A nanobody against the protein component of ribonuclease P

The starting design was a nanobody of 118 residues, modelled with all three CDR loops and some of its framework against the helices, strands and loops of its target, the ribonuclease P protein component. All structures and outcomes here come from computation, and none was measured.

Target sequence: MSTQKQQNTPNFKFPTKEKLKSRKLIGELFADGKSVSSYPVKLIYLPCSLQNTPLKVGVSVPKRNFKSAVDRNRIKRLLREGYRLNKHVIFNNIDKDFALLFLYLGKKMPDYAEIEKSVAEVLAKFYKKVNNEERI

Starting nanobody: EVQLVESGGGLVQPGRSLTLSCAASGFISDFSALGWYRQAPGKQRELVAAILGDMIYYADSVKGRFTISRDNAKNSIYLQMNSLRPEDTALYYCARFRYNENKTTTVWGQGTQVTVSS

Co-folded model of the target and the binder:
Amino acid sequence: MSTQKQQNTPNFKFPTKEKLKSRKLIGELFADGKSVSSYPVKLIYLPCSLQNTPLKVGVSVPKRNFKSAVDRNRIKRLLREGYRLNKHVIFNNIDKDFALLFLYLGKKMPDYAEIEKSVAEVLAKFYKKVNNEERI
Amino acid sequence: EVQLVESGGGLVQPGRSLTLSCAASGFISDFSALGWYRQAPGKQRELVAAILGDMIYYADSVKGRFTISRDNAKNSIYLQMNSLRPEDTALYYCARFRYNENKTTTVWGQGTQVTVSS
């Protein structure tokens, strides 16, 4: 039973179904999430049950170093872009569903190259953690 | 070790407002989540509101009535509670969650009692 049409094109989309909006999931993520980091990005993650996607993803930028909402929204767009272009590495390769939150740790406005590198690194660390479960 | 101290609880009539405060004894990183939990008699502790970075969470039972805010200069968070109901009666706790790679560290306050009664 596998009639799915395969394409050799990576999935670069970030559709509404993958966006972390559920208040229940956000609350659970804040209370019980684990993290991996690659400065200036931290990824907080929580295993969960989702209906139509393996991942729900959010972004956050603290106000202490970025008081302008415009600046915070720019950083959020960079984080979403980094996720969108790197999600294919993990999206179809994980056994459980997850809520993910990317948190920006930097004190200066980043460029895209810095963000994309760090997002790719935390996604790789996340993947390794969630597939490296069995040990004594 | 950071300590959290809640204040502002008390006895109020339904429909009134109350502001809870939570002061931290030391620096709290913006990379920690800060939140308010409550526990009513005979019930499980529930997350009421929380803030991490600029993302904010409210439980459905309080959305539109409660507002969480953070004052970094005073190293404090607040819970503004409007239109209070008897069902909001509970012991309210401030909590801080710090996210490490293998372990989330949690610090709890002692709690402040809110009683909504006519």

Residues are numbered sequentially along each chain, not by an antibody scheme. CDR1 lay against target P62, R64, L103 and L105. CDR2 stretched from a hydrophobic patch formed by target I26, F30 and L101, past S60, to the basic pair R72 and K76. CDR3 ran along the target from F30 to V36 and also reached K42, I44 and K129. Each step made one swap in the reference, meaning the best design so far, and was judged against it.

The first step was M55->L in CDR2, where the methionine rested on target I26, F30 and L101. Predicted binding deteriorated, and the starting design remained the reference. Leucine touched the same residues, but binder L52 lost target L101 and binder D54 lost target K63. The shorter, branched side chain may have seated the loop less well.

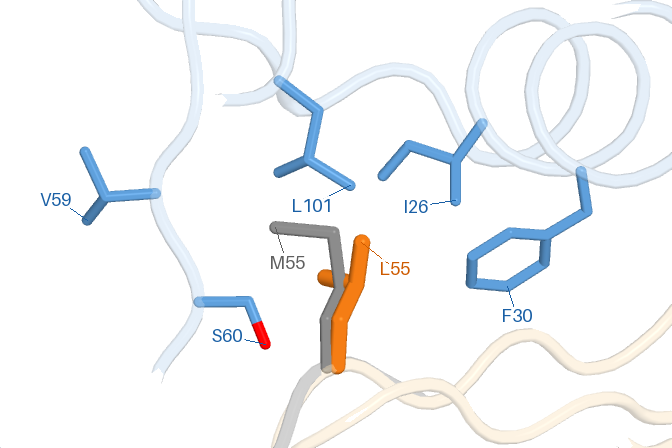
M55->L beside target I26, F30, V59, S60 and L101, with the old side chain gray, the new one orange and target residues blue. Dashes in these pictures mark polar contacts in a single prediction; the text counts only contacts that most of the models share.

Next came I28->E in CDR1, at a residue whose backbone formed a hydrogen bond with target R64. The swap left modelled binding about as it was and was not kept. The backbone bond survived, as it needs no particular side chain. Glutamate gained no salt bridge, however, and binder D30 lost its own with target R64.

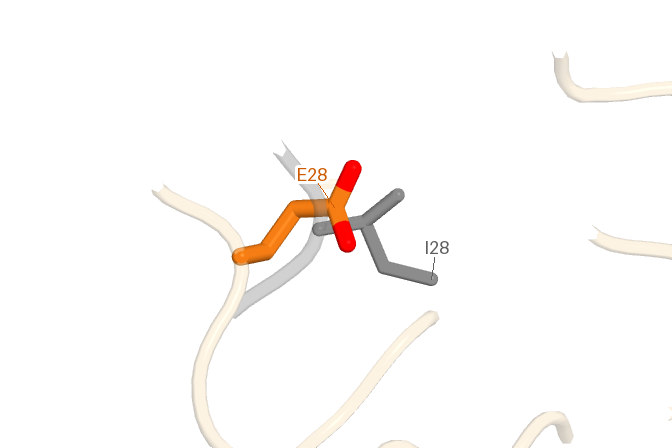
I28->E, with no target residue near enough to be drawn.

In CDR3, N102->Y replaced an asparagine that was hydrogen-bonded to target K129. The prediction was a probable improvement, and this variant became the reference. Tyrosine only grazed target K34 and K129, while binder T104 settled against target A31 and D32 and binder Y99 lost a backbone bond to target K42. Any benefit may have come from a shift of the loop more than from the ring's own contacts.

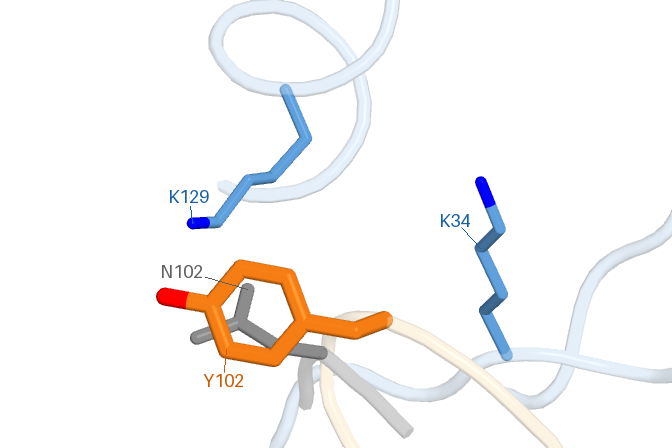
N102->Y with target K34 and K129.

The swap F27->P removed a CDR1 ring that leaned on target R64. This variant was expected to bind more weakly than the reference and was set aside. Proline found no lasting contact with the target. An aromatic face pairs well with arginine, and losing that pairing, perhaps along with some backbone freedom, was the likely cost.

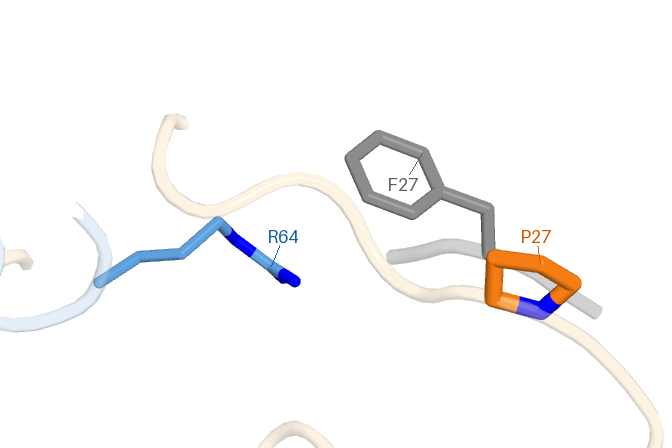
F27->P with target R64.

M55->L was then tried in the design carrying Y102, where methionine still lay on target I26, F30 and L101. It was predicted to lower affinity sharply and was rejected. Leucine kept those partners, and no contact changed elsewhere, so the contacts did not explain the size of the loss.

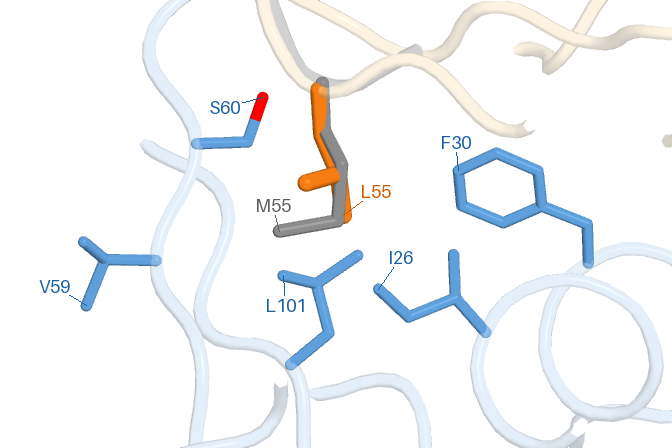
M55->L among target I26, F30, V59, S60 and L101.

The following step, F97->I, changed a CDR3 phenylalanine that sat against target A31. The variant was computed to bind better than the reference and took its place. Isoleucine merely brushed target F30 and A31, and binder T104 drew away from A31. The smaller side chain may have eased crowding against this helix, although the contacts alone did not account for the gain.

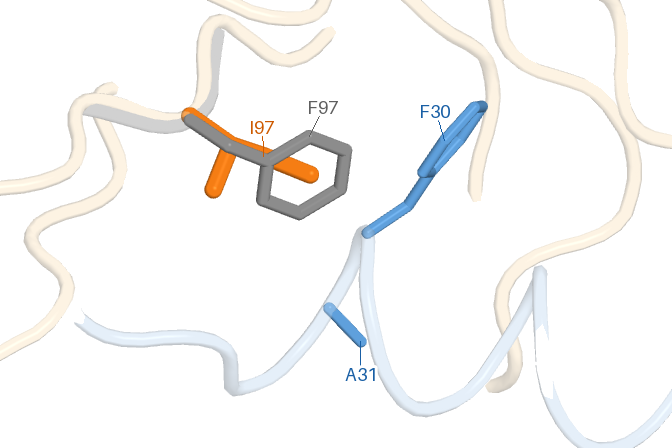
F97->I with target F30 and A31.

Y99->F took the hydroxyl from a CDR3 tyrosine. That residue had bonded to the backbone of target F30, lain against F30, G33 and I44, and used its own backbone to bond with target S35. Modelled binding worsened, so tyrosine stayed. Phenylalanine preserved the packing and added a backbone bond to target K42, but the bond to F30 was gone, suggesting that the hydroxyl mattered.

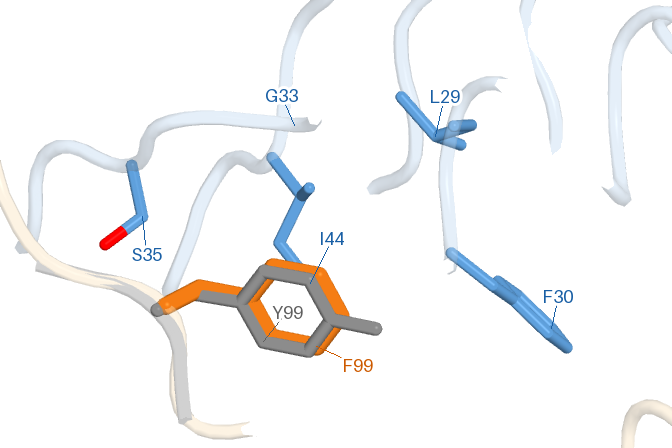
Y99->F with target L29, F30, G33, S35 and I44.

In CDR2, G53->A added a methyl group where glycine had only skimmed target S60, V61, P62 and L103. Predicted binding was essentially unchanged, and the reference stood. Alanine met target P62 and a few contacts appeared elsewhere, but binder L52 lost its links to target S60 and L101, and binder D54 its salt bridge to target R72. Gains and losses plausibly cancelled.

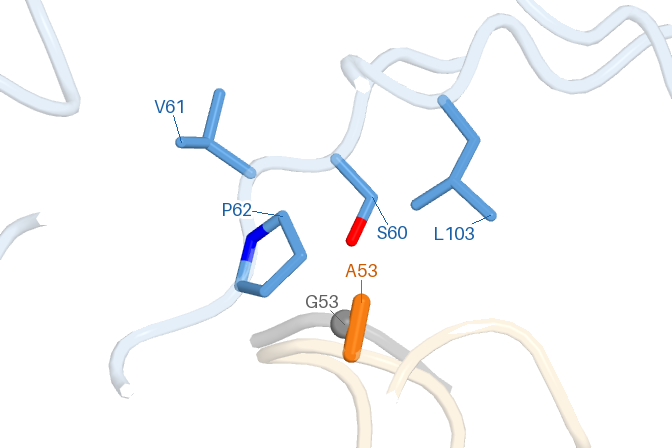
G53->A with target S60, V61, P62 and L103.

Next door, L52->P replaced a leucine that covered target F30 and L101 and made a backbone hydrogen bond to target S60. The calculation pointed to severe impairment, and the swap was dropped. The nanobody could not be placed reliably, leaving no new contacts to read. Proline lacks an amide hydrogen and restricts the backbone, so it may have disrupted the shape of CDR2.

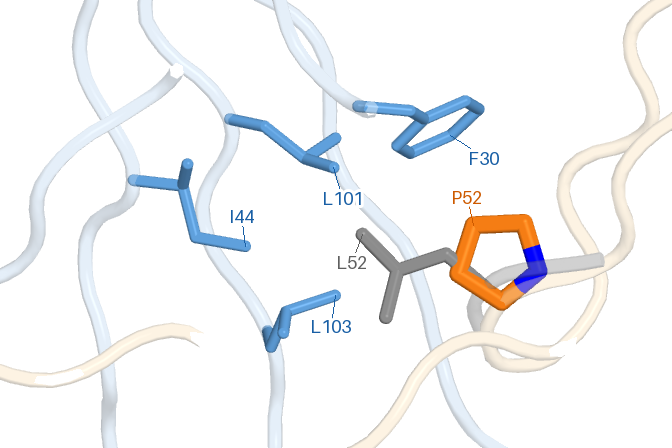
L52->P with target F30, I44, L101 and L103.

D54->K reversed a charge in CDR2. The aspartate had formed salt bridges with target R72 and K76, hydrogen-bonded to S60 and the V61 backbone, and touched target K63. The variant was expected to bind far more weakly than the reference and was discarded. No trustworthy bound arrangement emerged, presumably because lysine brought a positive charge into an already basic site.

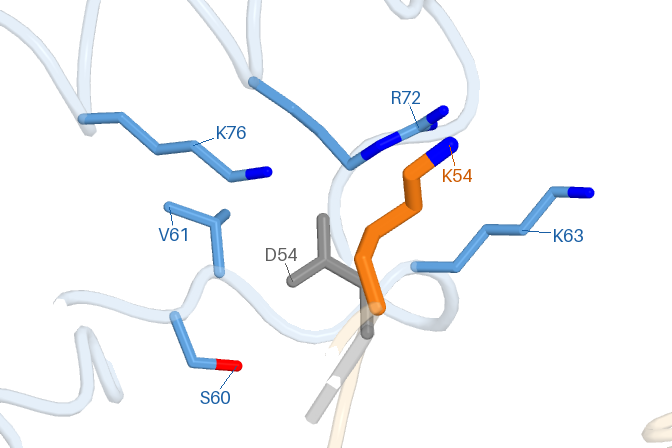
D54->K with target S60, V61, K63, R72 and K76.

The swap Y57->F altered a CDR2 ring lying along target R23, I26, G27 and F30. It was classed as preserving predicted affinity and was not adopted. Phenylalanine kept all those partners, and binder L47 came against target G27. On this helix the ring seemed to do the work, with little help from the hydroxyl.

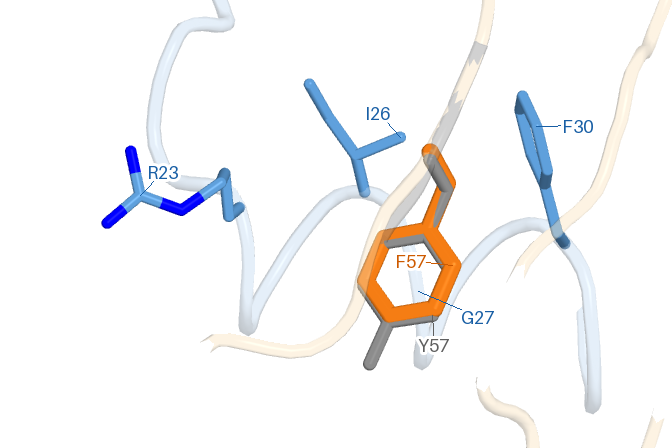
Y57->F with target R23, I26, G27 and F30.

G53->W put the largest side chain in place of the glycine that lightly touched target S60, V61, P62 and L103. Against the reference, it bound far worse in the model and was rejected. Tryptophan spread over those residues and target Y104 and L105, but binder F27 and I28 lost target R64, and binder D30 lost target P62. A space that tolerated alanine apparently took an indole only by displacing CDR1.

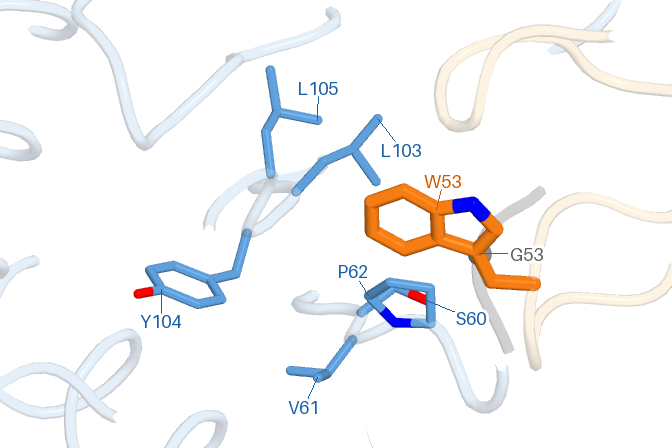
G53->W with target S60, V61, P62, L103, Y104 and L105.

Y99->W enlarged the CDR3 ring that lay on target F30, G33 and I44 and bonded to the F30 backbone. Computed binding declined, and tyrosine was retained. Tryptophan bonded to the backbones of target L29 and F30 and reached K34. Elsewhere binder L47 and T104 gained contacts, but binder F27, L52 and M55 lost target R64, L101 and I26, respectively. The larger ring may have fitted locally at the expense of the other loops.

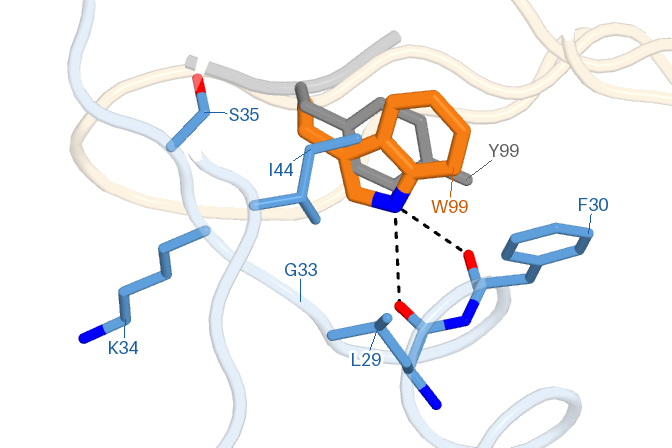
Y99->W with target L29, F30, G33, K34, S35 and I44.

With D54->P, proline replaced the aspartate that linked target S60 and V61 with R72 and K76. The swap greatly weakened predicted binding and was not kept. The model gave no dependable placement of the nanobody. Proline could supply neither the charge nor the side-chain hydrogen bonds, and it may also have distorted the loop.

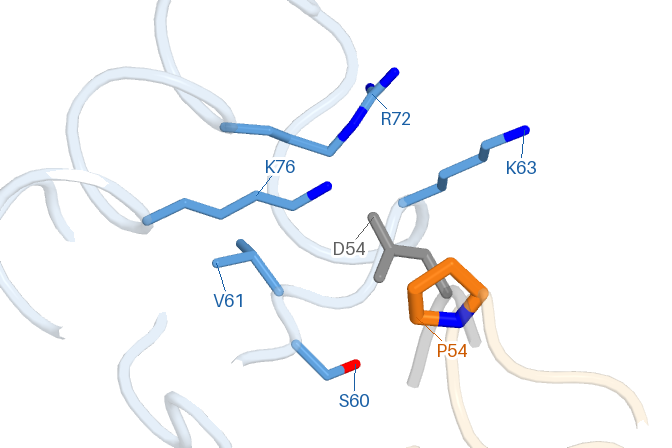
D54->P with target S60, V61, K63, R72 and K76.

In CDR1, F31->D put an acid where phenylalanine had rested on target L103 and L105. The computed outcome was a probable improvement, making this the new reference. Aspartate stayed against L105 and formed a salt bridge with target K42. Binder L52 also reached target I44, and binder Y99 regained its backbone bond to K42. Pairing with the lysine at the edge of this hydrophobic surface was apparently worth more than the ring's packing.

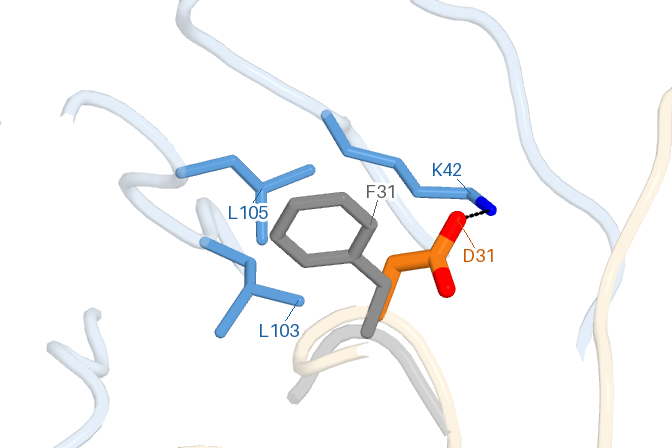
F31->D with target K42, L103 and L105.

E101->P changed a CDR3 glutamate whose backbone was hydrogen-bonded to that of target S35. Binding was expected to be on par with the reference, which stayed in place. Proline lost the bond and made only glancing contact with target K34, S35, Y45 and K129. Either the bond contributed little or a stiffer loop made up for it.

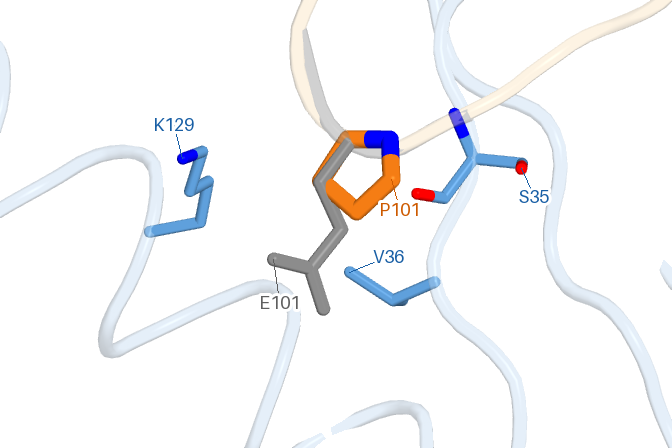
E101->P with target S35, V36 and K129.

D54->F placed a ring where aspartate had bonded to target S60 and V61 and paired with R72 and K76. The variant was predicted to be strongly affinity-lowering and was set aside. Phenylalanine kept a backbone bond to S60 and leaned on target K63 and R72, but the salt bridges and the other hydrogen bonds vanished. As with lysine and proline, the missing carboxylate was the likely cause.

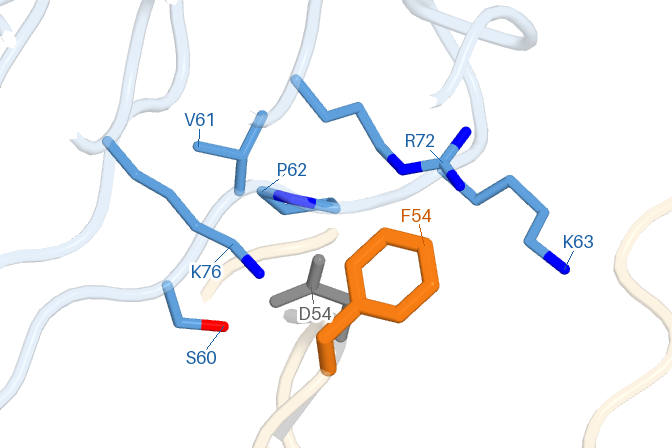
D54->F with target S60, V61, P62, K63, R72 and K76.

M55->W enlarged the methionine that lay on target I26, F30 and L101 and by now made a backbone bond to target S60. In the model it bound about as well as the reference, and methionine stayed. Tryptophan kept I26 and L101, traded F30 for target L20, G58, V59 and S60, and bonded to the V59 backbone instead of S60. Binder D54 lost some contact with target V61 and R72, which may have offset the wider reach.

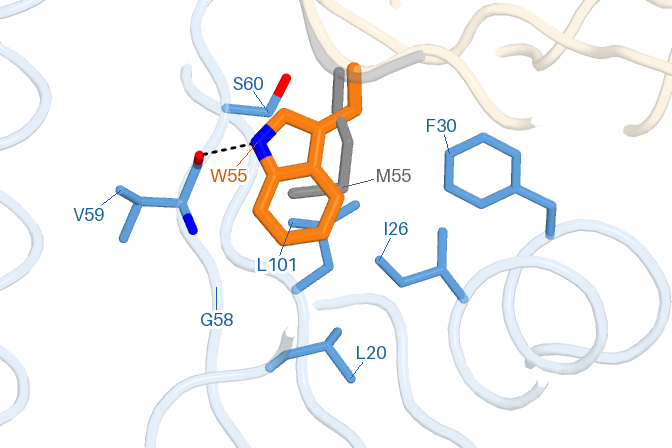
M55->W with target L20, I26, F30, G58, V59, S60 and L101.

The best design overall carried N102->Y, F97->I and F31->D. It was predicted to bind far better than the starting nanobody, and its interface was modelled with confidence.

Final nanobody: EVQLVESGGGLVQPGRSLTLSCAASGFISDDSALGWYRQAPGKQRELVAAILGDMIYYADSVKGRFTISRDNAKNSIYLQMNSLRPEDTALYYCARIRYNEYKTTTVWGQGTQVTVSS

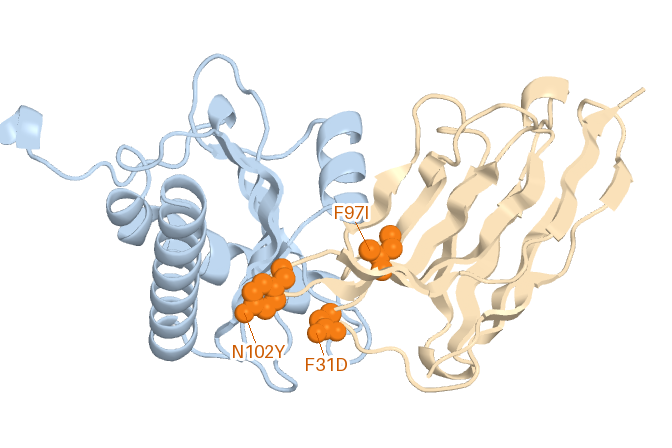
The whole final complex, with the target pale blue, the nanobody pale orange and the side chains that differ from the start as orange spheres.

For this target, the predictions favored a binder that covered the hydrophobic patch around target F30 and met the nearby basic residues with well-placed acids. CDR2 carried much of the interface, with aspartate at 54 facing target R72 and K76, leucine at 52, and an aromatic ring at 57 whose hydroxyl was optional. Binder position 55 accepted methionine or tryptophan, and position 53 glycine or alanine. In CDR1 the predictions favored phenylalanine at 27 against target R64 and aspartate at 31 against target K42. In CDR3 they favored tyrosine at 99, seemingly for both its size and its hydroxyl, with isoleucine at 97 and tyrosine at 102 in light contact.

They disfavored proline at binder positions 27 and 52, loss of the aspartate at 54, tryptophan at 53, leucine at 55, and phenylalanine or tryptophan at 99. Larger side chains that gained contacts of their own while loosening others brought no predicted benefit.